# Nanobody design against a DUF302 domain-containing protein

The target is a DUF302 domain-containing protein from Bacillota.

Target sequence: MAELDYTVATDKPVDEAIQALQSALAERKFSALWHLHVNEKLREKGFHLEPDFHIFEVCNPAKAKQALETDQKVGYLLPCKIVVYSDRNDGNRTKIGLLRPQTLIGLLDDERFRDLANEVEQELRAVVDAAAR

Starting nanobody, numbered sequentially along the chain: QVQLVETGGGLVQPGGSLRLSCAASGFGIFIFLMGWARQVPGKGLEWVSYIFDNGNAGYQDSVKGRFTISRDNAKSTVYLQMNSLKPEDTAVYYCATIAFDLDEGKLGLSWGQGTQVTVSS

Folding the sequences together gives this model.
């Protein structure tokens, strides 16, 4: 099975990696639609998670418009999730990971979005790489 | 690790309805996708329907308009309402998740034990 994610490490602490990610997204005209700090959410429910963990859903509005014009029923099928976390199993190194649109669309066998998924994956890999530098 | 508990399978006549449920549990996980795949006798495993954490859903063409997937994020539960069932829908239906294990730092695909759906006169 193809890897579900594209993940890179950085020497930046998590908060600096997040700032770099946001800058790299903006340079490629992506916006963060929402951001979840998982530790805060779990703490509200009485649970504790030691690794610092953040999830972002990101979108390029022009590409989202293109998808909706192709098939309005499926405009949100492409999950563009990026995670930033400290990896306890690798010396608490900061990791930046992308849920791969190419792999997800291939797994779900949804050819309507194959070309868009390929394009978005290349853009978001460049974002992740830039954020990690 | 994600634990998946499926319910709702059974025997039904053609044209009938069933509702499948799957509850996911586990500490230290984030679930991106929940859905259903089926194993039709003599065939491989095929996706039936899926739903992301944001509510976006997809369907295999053969079930579109007959099946409806929904998700209750507060209960980490996915449902598949199956209407207008046909003999060709006879299969073992498996609940599946794509989830991130926050402690391991890994994405993974997890499966339930399966529930039999039989559509027969």
């Amino acid at each position: 099975m193809a890897e579900l994610d594209y993940t890179v490490a950085t020497d930046k602490p998590v908060d600096e990696a997040i700032q770099a990610l946001q800058s790299a997204l903006a340079e490629r005209k992506f916006s963060a639609l929402w951001h979840l700090h998982v530790n805060e959410k779990l703490r509200e429910k009485g649970f504790h998670l030691e690794p610092d963990f953040h999830i972002f859903e990101v979108c390029n509005p022009a590409k989202a418009k293109q998808a909706l014009e192709t098939d309005q029923k499926v405009g949100y099928l492409l999950p563009c999730k990026i995670v930033v976390y400290s990896d306890r199993n690798d010396g608490n190194r900061t990791k930046i990971g992308l849920l791969r649109p190419q792999t997800l669309i291939g797994l779900l066998d949804d050819e309507r979005f194959r070309d868009l998924a390929n394009e978005v994956e290349q853009e978001l890999r460049a974002v992740v790489d830039a954020a990690a530098r | 690790q994600v634990q998946l508990v499926e319910t709702g399978g059974g025997l039904v006549q053609p044209g009938g309805s069933l509702r499948l449920s799957c509850a996911a549990s586990g500490f230290g996980i984030f679930i991106f996708l929940m859905g259903w795949a089926r194993q039709v006798p003599g065939k491989g495993l095929e996706w039936v329907s899926y739903i992301f954490d944001n509510g976006n859903a997809g369907y295999q063409d053969s079930v579109k308009g007959r099946f409806t997937i929904s998700r209750d994020n507060a209960k980490s539960t996915v449902y598949l309402q199956m209407n207008s069932l046909k003999p060709e829908d006879t299969a073992v239906y498996y609940c599946a998740t794509i989830a991130f294990d926050l402690d391991e730092g890994k994405l993974g695909l997890s499966w339930g034990q399966g529930t039999q759906v039989t559509v027969s006169s």

All structures and binding outcomes here are computational predictions, and none has been tested by experiment.

## 1. Phe32 to Leu

The first candidate replaces Phe32, in the binder's CDR1, with the smaller Leu. The starting design serves as the template, the design to beat, and has no reliable pose from which to read contacts. The candidate ranks lower. It also lacks a dependable pose, so the cause is unclear.

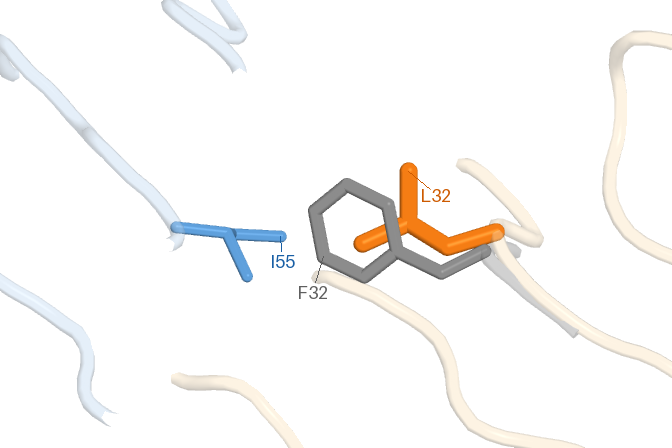
Phe32 to Leu near target Ile55, with the old binder laid onto the new pose; the old side chain is gray, the new one orange and target residues blue. Each close-up shows one of several predicted models, with close polar atoms joined by dashes; the text counts only contacts that most of the models share.

## 2. Phe52 to Thr and Leu109 to Ala

These substitutions shrink hydrophobic side chains in CDR2 and CDR3, respectively, neither with known contacts. The pair is expected to reduce affinity. The pose stays uncertain, and the two effects cannot be separated.

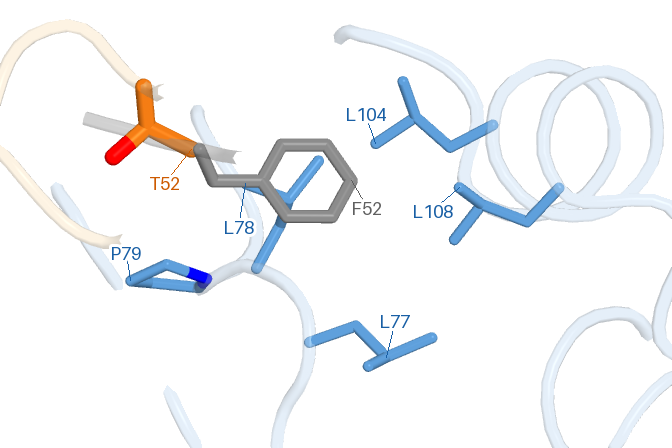
Phe52 to Thr, with target Leu77, Leu78, Pro79, Leu104 and Leu108.

## 3. Gly58 to Ser

Gly58 in CDR2, whose partners are likewise unknown, gains a small polar side chain. The result is expected to be a weaker binder. Ser allows the backbone less freedom than Gly, but no trustworthy pose links that to the outcome.

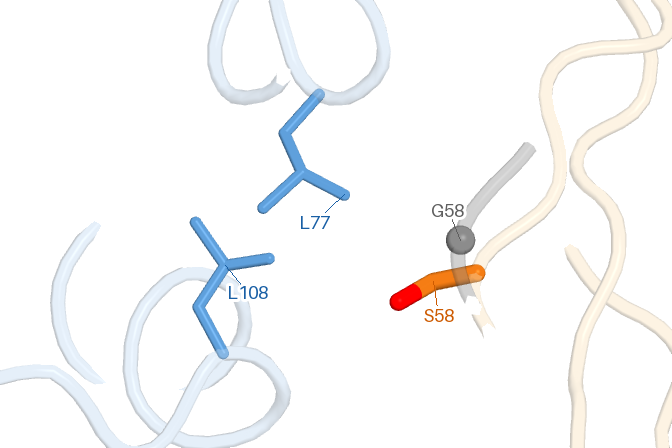
Gly58 to Ser, with target Leu77 and Leu108.

## 4. Phe32 to Leu and Ala57 to Thr

The CDR1 substitution returns alongside a change in CDR2, with no contacts established for either old residue. This candidate ranks below the template and remains without a settled pose. Leu32 also ranks lower alone, so the effect of Thr57 is unknown.

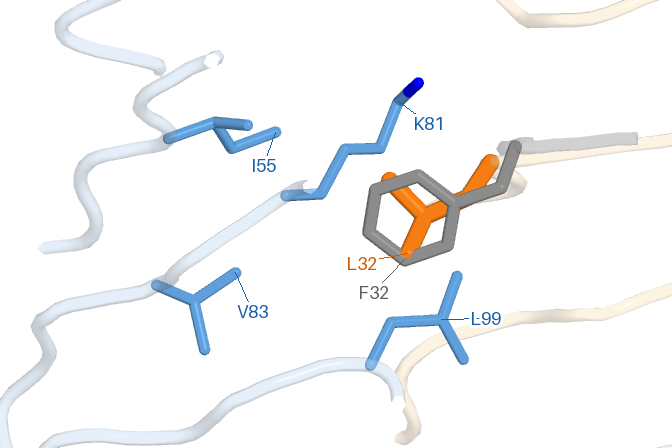
Phe32 to Leu, with target Ile55, Lys81, Val83 and Leu99.

## 5. Leu107 to Met

The binder's Leu107, in CDR3 and with no assignable contacts, becomes an unbranched Met. The candidate is expected to be a much stronger binder and becomes the template.

A credible pose now emerges, with Met107 resting against the target's strand residues Asp5, Val83, Leu98 and Leu99. Met is longer and more flexible than Leu, which may let it reach this largely nonpolar patch.

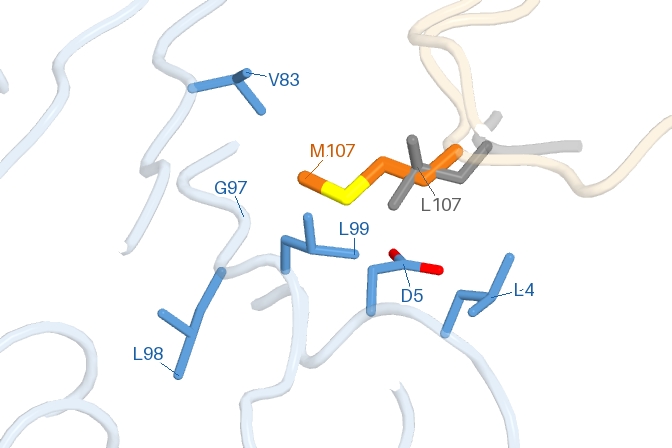
Leu107 to Met, with target Leu4, Asp5, Val83, Gly97, Leu98 and Leu99.

## 6. Ile98 to Thr

Ile98 in CDR3 lies against target Leu4. Exchanging it for Thr is expected to reduce affinity sharply, and the pose is no longer reliable. Thr keeps the branched shape but is smaller and carries a hydroxyl, probably a poor match for a hydrophobic neighbor.

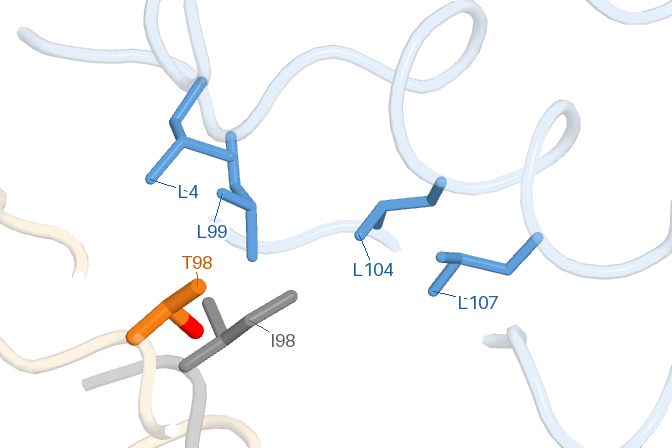
Ile98 to Thr, with target Leu4, Leu99, Leu104 and Leu107.

## 7. Gly105 to Asp

Gly105 in CDR3 hydrogen-bonds through its backbone to target Tyr85. With Asp here, the candidate ranks far lower and has no convincing pose. The new negative charge may sit badly near the target's aromatic rings and its Asp87.

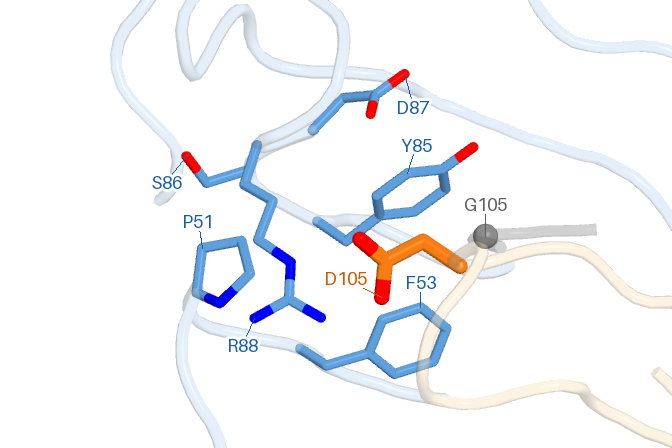
Gly105 to Asp, with target Pro51, Phe53, Tyr85, Ser86, Asp87 and Arg88.

## 8. Phe52 to Ala and Ile98 to Phe

In the template, binder Phe52 contacts target Pro79 and Leu104, while binder Ile98 meets target Leu4. Changing both gives what is expected to be a much weaker binder, and confidence in the pose is lost. Ala52 may leave a gap, or Phe98 may crowd its neighbors; either or both could be responsible.

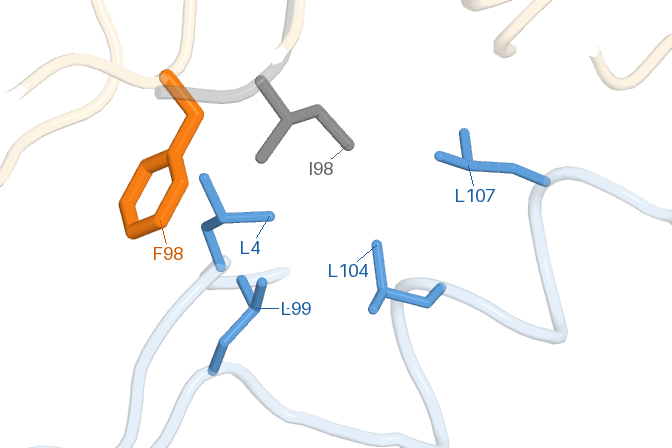
Ile98 to Phe, with target Leu4, Leu99, Leu104 and Leu107.

## 9. Gly105 to Thr

This candidate puts Thr in place of the glycine whose backbone bonds to target Tyr85. The substitution is expected to enhance affinity and is carried forward.

Thr105 nestles against target Phe53, Tyr85 and Asp87, and hydrogen-bonds to Asp87 and Asn89. Unlike Asp, it is neutral and offers both a methyl group and a hydrogen-bond donor, which likely suits this border between aromatic and polar residues.

Elsewhere, binder Phe52 gains contact with target Leu78, binder Asn54 bonds to target Glu57, and the backbone of binder Glu104 bonds to target Asn89. Binder Leu33 and Ile98 lose their packing with target Leu108 and Leu4, respectively.

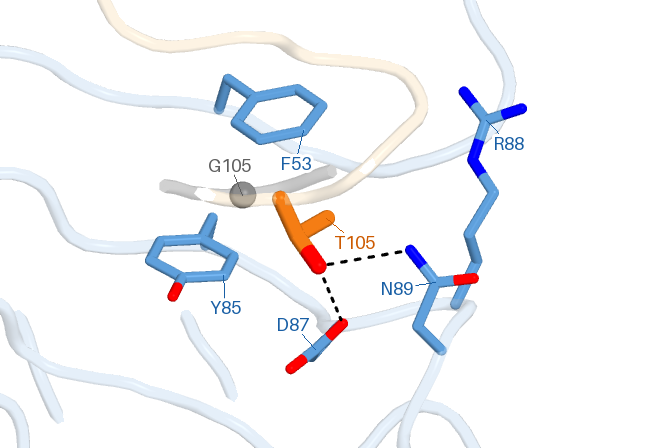
Gly105 to Thr, with target Phe53, Tyr85, Asp87, Arg88 and Asn89.

## 10. Asp103 to Ile

Asp103 in CDR3 forms a salt bridge with target Arg88 and a backbone hydrogen bond to target Asn89. The Ile candidate ranks higher and takes over as the template.

The backbone bond survives, while the salt bridge disappears with no new packing in its place. The contacts therefore do not explain the gain, though they suggest that the salt bridge is dispensable.

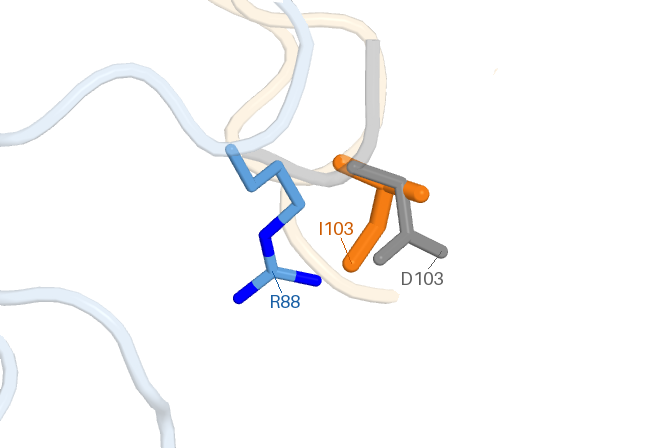
Asp103 to Ile, with target Arg88.

## 11. Leu102 to Ile

Leu102 in CDR3 sits against target Leu49 and Phe53. Swapping it for its isomer leaves the rank about the same, and the template stays. Ile102 keeps the same partners, while binder Phe30 trades target Trp34 for Val38. This hydrophobic spot seems to accept either branching pattern.

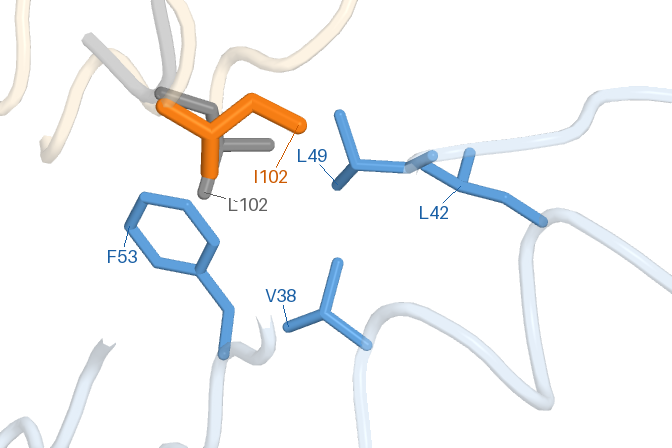
Leu102 to Ile, with target Val38, Leu42, Leu49 and Phe53.

## 12. Ile98 to Trp

In the current template, binder Ile98 only grazes target Leu99, Leu104 and Leu107. Trp in its place is expected to reduce affinity greatly, and no dependable pose remains. Together with the Thr result, this suggests that the position needs a medium-sized nonpolar residue, even though its direct contacts are light.

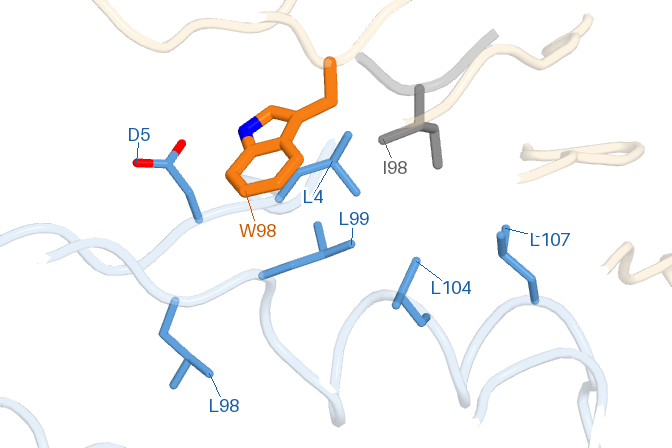
Ile98 to Trp, with target Leu4, Asp5, Leu98, Leu99, Leu104 and Leu107.

## 13. Tyr50 to Ile and Phe100 to Met

Tyr50 in CDR2 leans on target Leu108, and Phe100 in CDR3 on target Phe53, Val83 and Tyr85. With both rings replaced, the candidate is expected to be a stronger binder, and it becomes the template.

Ile50 reaches target Tyr76 and Leu107 as well as Leu108. Met100 keeps target Phe53 and Tyr85 but gives up Val83, which binder Phe32 now touches. Binder Phe27 picks up target Phe47, while framework Trp47 loses its packing on target Leu108 and its hydrogen bond to the target Leu107 backbone. The slimmer side chains may let the surfaces fit better, but neither substitution can be credited alone.

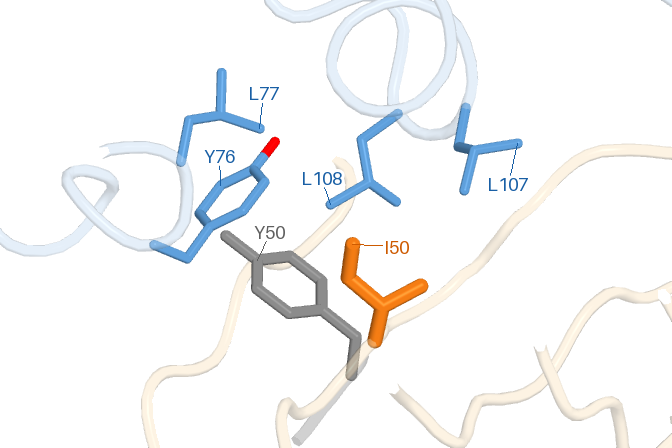
Tyr50 to Ile, with target Tyr76, Leu77, Leu107 and Leu108.

## 14. Leu102 to Ile

This swap recurs on the new template, where binder Leu102 still contacts target Leu49 and Phe53. Expected affinity is essentially unchanged, and Leu is retained.

Ile102 adds target Val38, but binder Phe27, Phe32 and Thr105 lose contact with target Phe47, Val83 and Phe53, respectively. The gains and losses may simply offset each other.

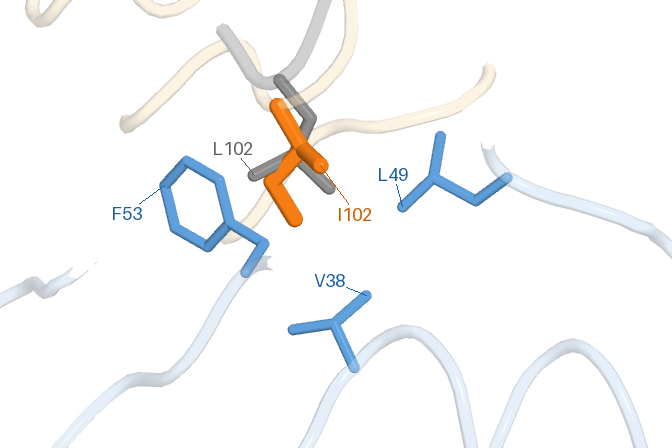
Leu102 to Ile, with target Val38, Leu49 and Phe53.

## 15. Phe32 to Ile

Binder Phe32 spans target Lys81, Val83 and Leu99. With Ile in its place, the candidate ranks far below the template.

Ile32 holds Lys81 and Leu99 but misses Val83. Binder Ile103 and Thr105 lose their hydrogen bonds to target Asn89, and binder Ile50 loses target Leu107, although binder Leu109 gains target Met1. Since Leu also ranks lower here, the broad ring probably helps seat the binder in a way that smaller aliphatic residues cannot.

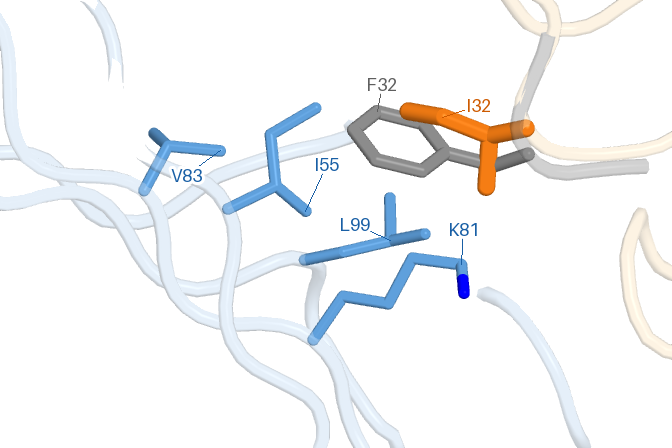
Phe32 to Ile, with target Ile55, Lys81, Val83 and Leu99.

## 16. Met107 to Trp

Binder Met107 now contacts target Asp5, Val83 and Leu99. The Trp candidate ranks roughly level with the template, so Met stays.

Trp107 keeps those partners, adds target Leu4 and hydrogen-bonds to Asp5, while binder Phe32 gains target Ile55. The site evidently has room for a large, far-reaching side chain, but extra contacts do not guarantee a better rank.

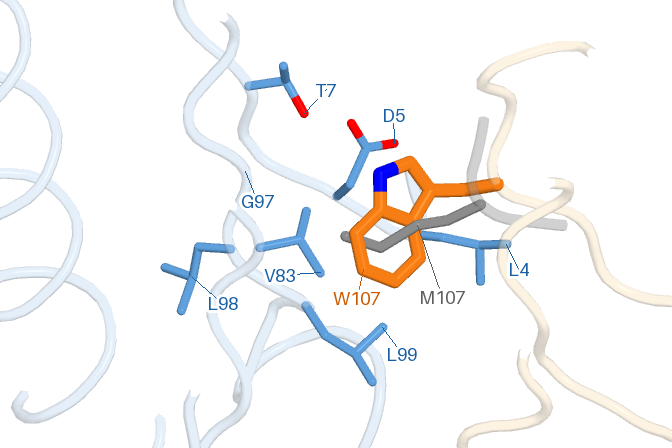
Met107 to Trp, with target Leu4, Asp5, Thr7, Val83, Gly97, Leu98 and Leu99.

## 17. Tyr59 to Asn and Thr105 to Trp

Tyr59 in CDR2 just brushes target Leu108. Binder Thr105 packs with target Phe53, Tyr85 and Asp87 and hydrogen-bonds to Asp87 and Asn89. The double substitution is expected to give a much weaker binder.

Asn59 is as marginal a contact as Tyr. Trp105 lies against target Pro51, Phe53, Tyr85 and Arg88 but makes none of Thr's hydrogen bonds. Binder Phe30 also loses target Trp34, and binder Ile50 loses target Leu107. The missing hydrogen bonds are a plausible cause, though a contribution from Asn59 cannot be excluded.

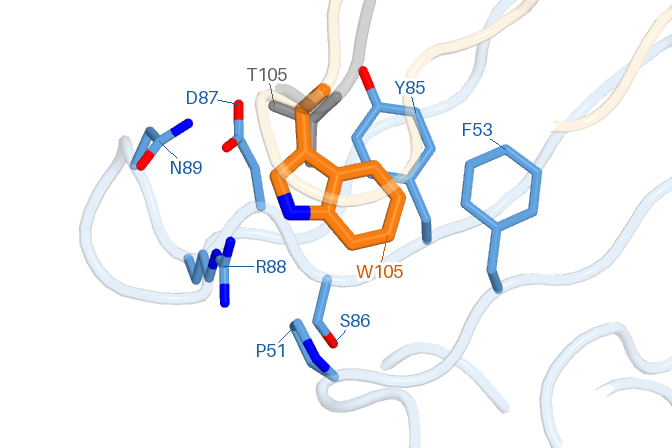
Thr105 to Trp, with target Pro51, Phe53, Tyr85, Ser86, Asp87, Arg88 and Asn89.

## 18. Met107 to Gln

Gln replaces the binder methionine that rests on target Asp5, Val83 and Leu99. The candidate ranks far lower, and its pose becomes unreliable. Gln is about as long as Met but ends in a polar amide. Taken with the Leu and Trp results, this suggests that the site needs both reach and a largely nonpolar surface.

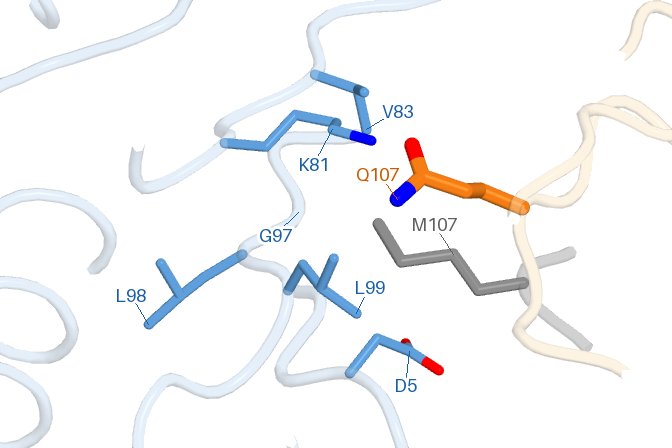
Met107 to Gln, with target Asp5, Lys81, Val83, Gly97, Leu98 and Leu99.

## The best design and what the target favors

Candidate 13 is the best design, ranking far above the start with a confidently predicted interface. It carries Tyr50 to Ile, Phe100 to Met, Asp103 to Ile, Gly105 to Thr and Leu107 to Met.

Final sequence: QVQLVETGGGLVQPGGSLRLSCAASGFGIFIFLMGWARQVPGKGLEWVSIIFDNGNAGYQDSVKGRFTISRDNAKSTVYLQMNSLKPEDTAVYYCATIAMDLIETKMGLSWGQGTQVTVSS

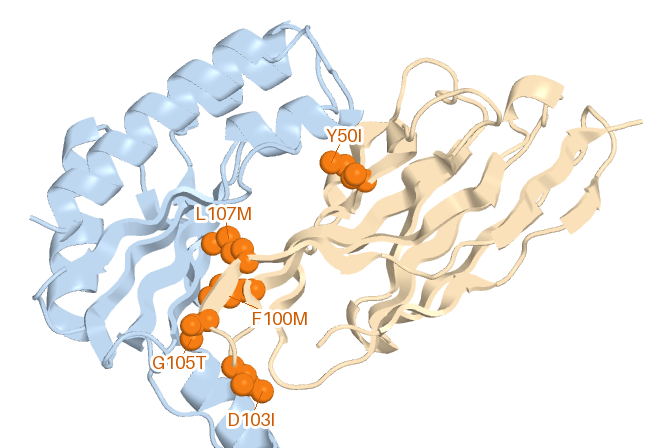
The final complex, with the target pale blue, the binder pale orange and side chains that differ from the start as orange spheres.

The predictions favor broad hydrophobic coverage of the target's strands. Binder position 107 does best with a long, mostly nonpolar residue, Met or Trp, over target Val83 and Leu99, and position 32 with Phe on the same patch. Position 98 prefers Ile beside target Leu4. Met100 and either Leu or Ile at 102 cover target Phe53 and its neighbors. In CDR2, Ile50 and Phe52 meet target Tyr76 and the helical leucines, though their individual contributions are not isolated.

Polar contacts complete the modelled interface. Position 105 favors the small, neutral Thr, bonding to target Asp87 and Asn89, and the backbone at binder positions 103 and 104 also holds Asn89. Binder Asp53 pairs with target Lys81 and binder Asn54 with target Glu57, although no candidate changes either residue.

The predictions argue against Leu or Gln at binder position 107, Leu or Ile at 32, Thr or Trp at 98, and Asp or probably Trp at 105. They also give no reason to preserve the salt bridge to target Arg88, since Ile at 103 ranks higher without it.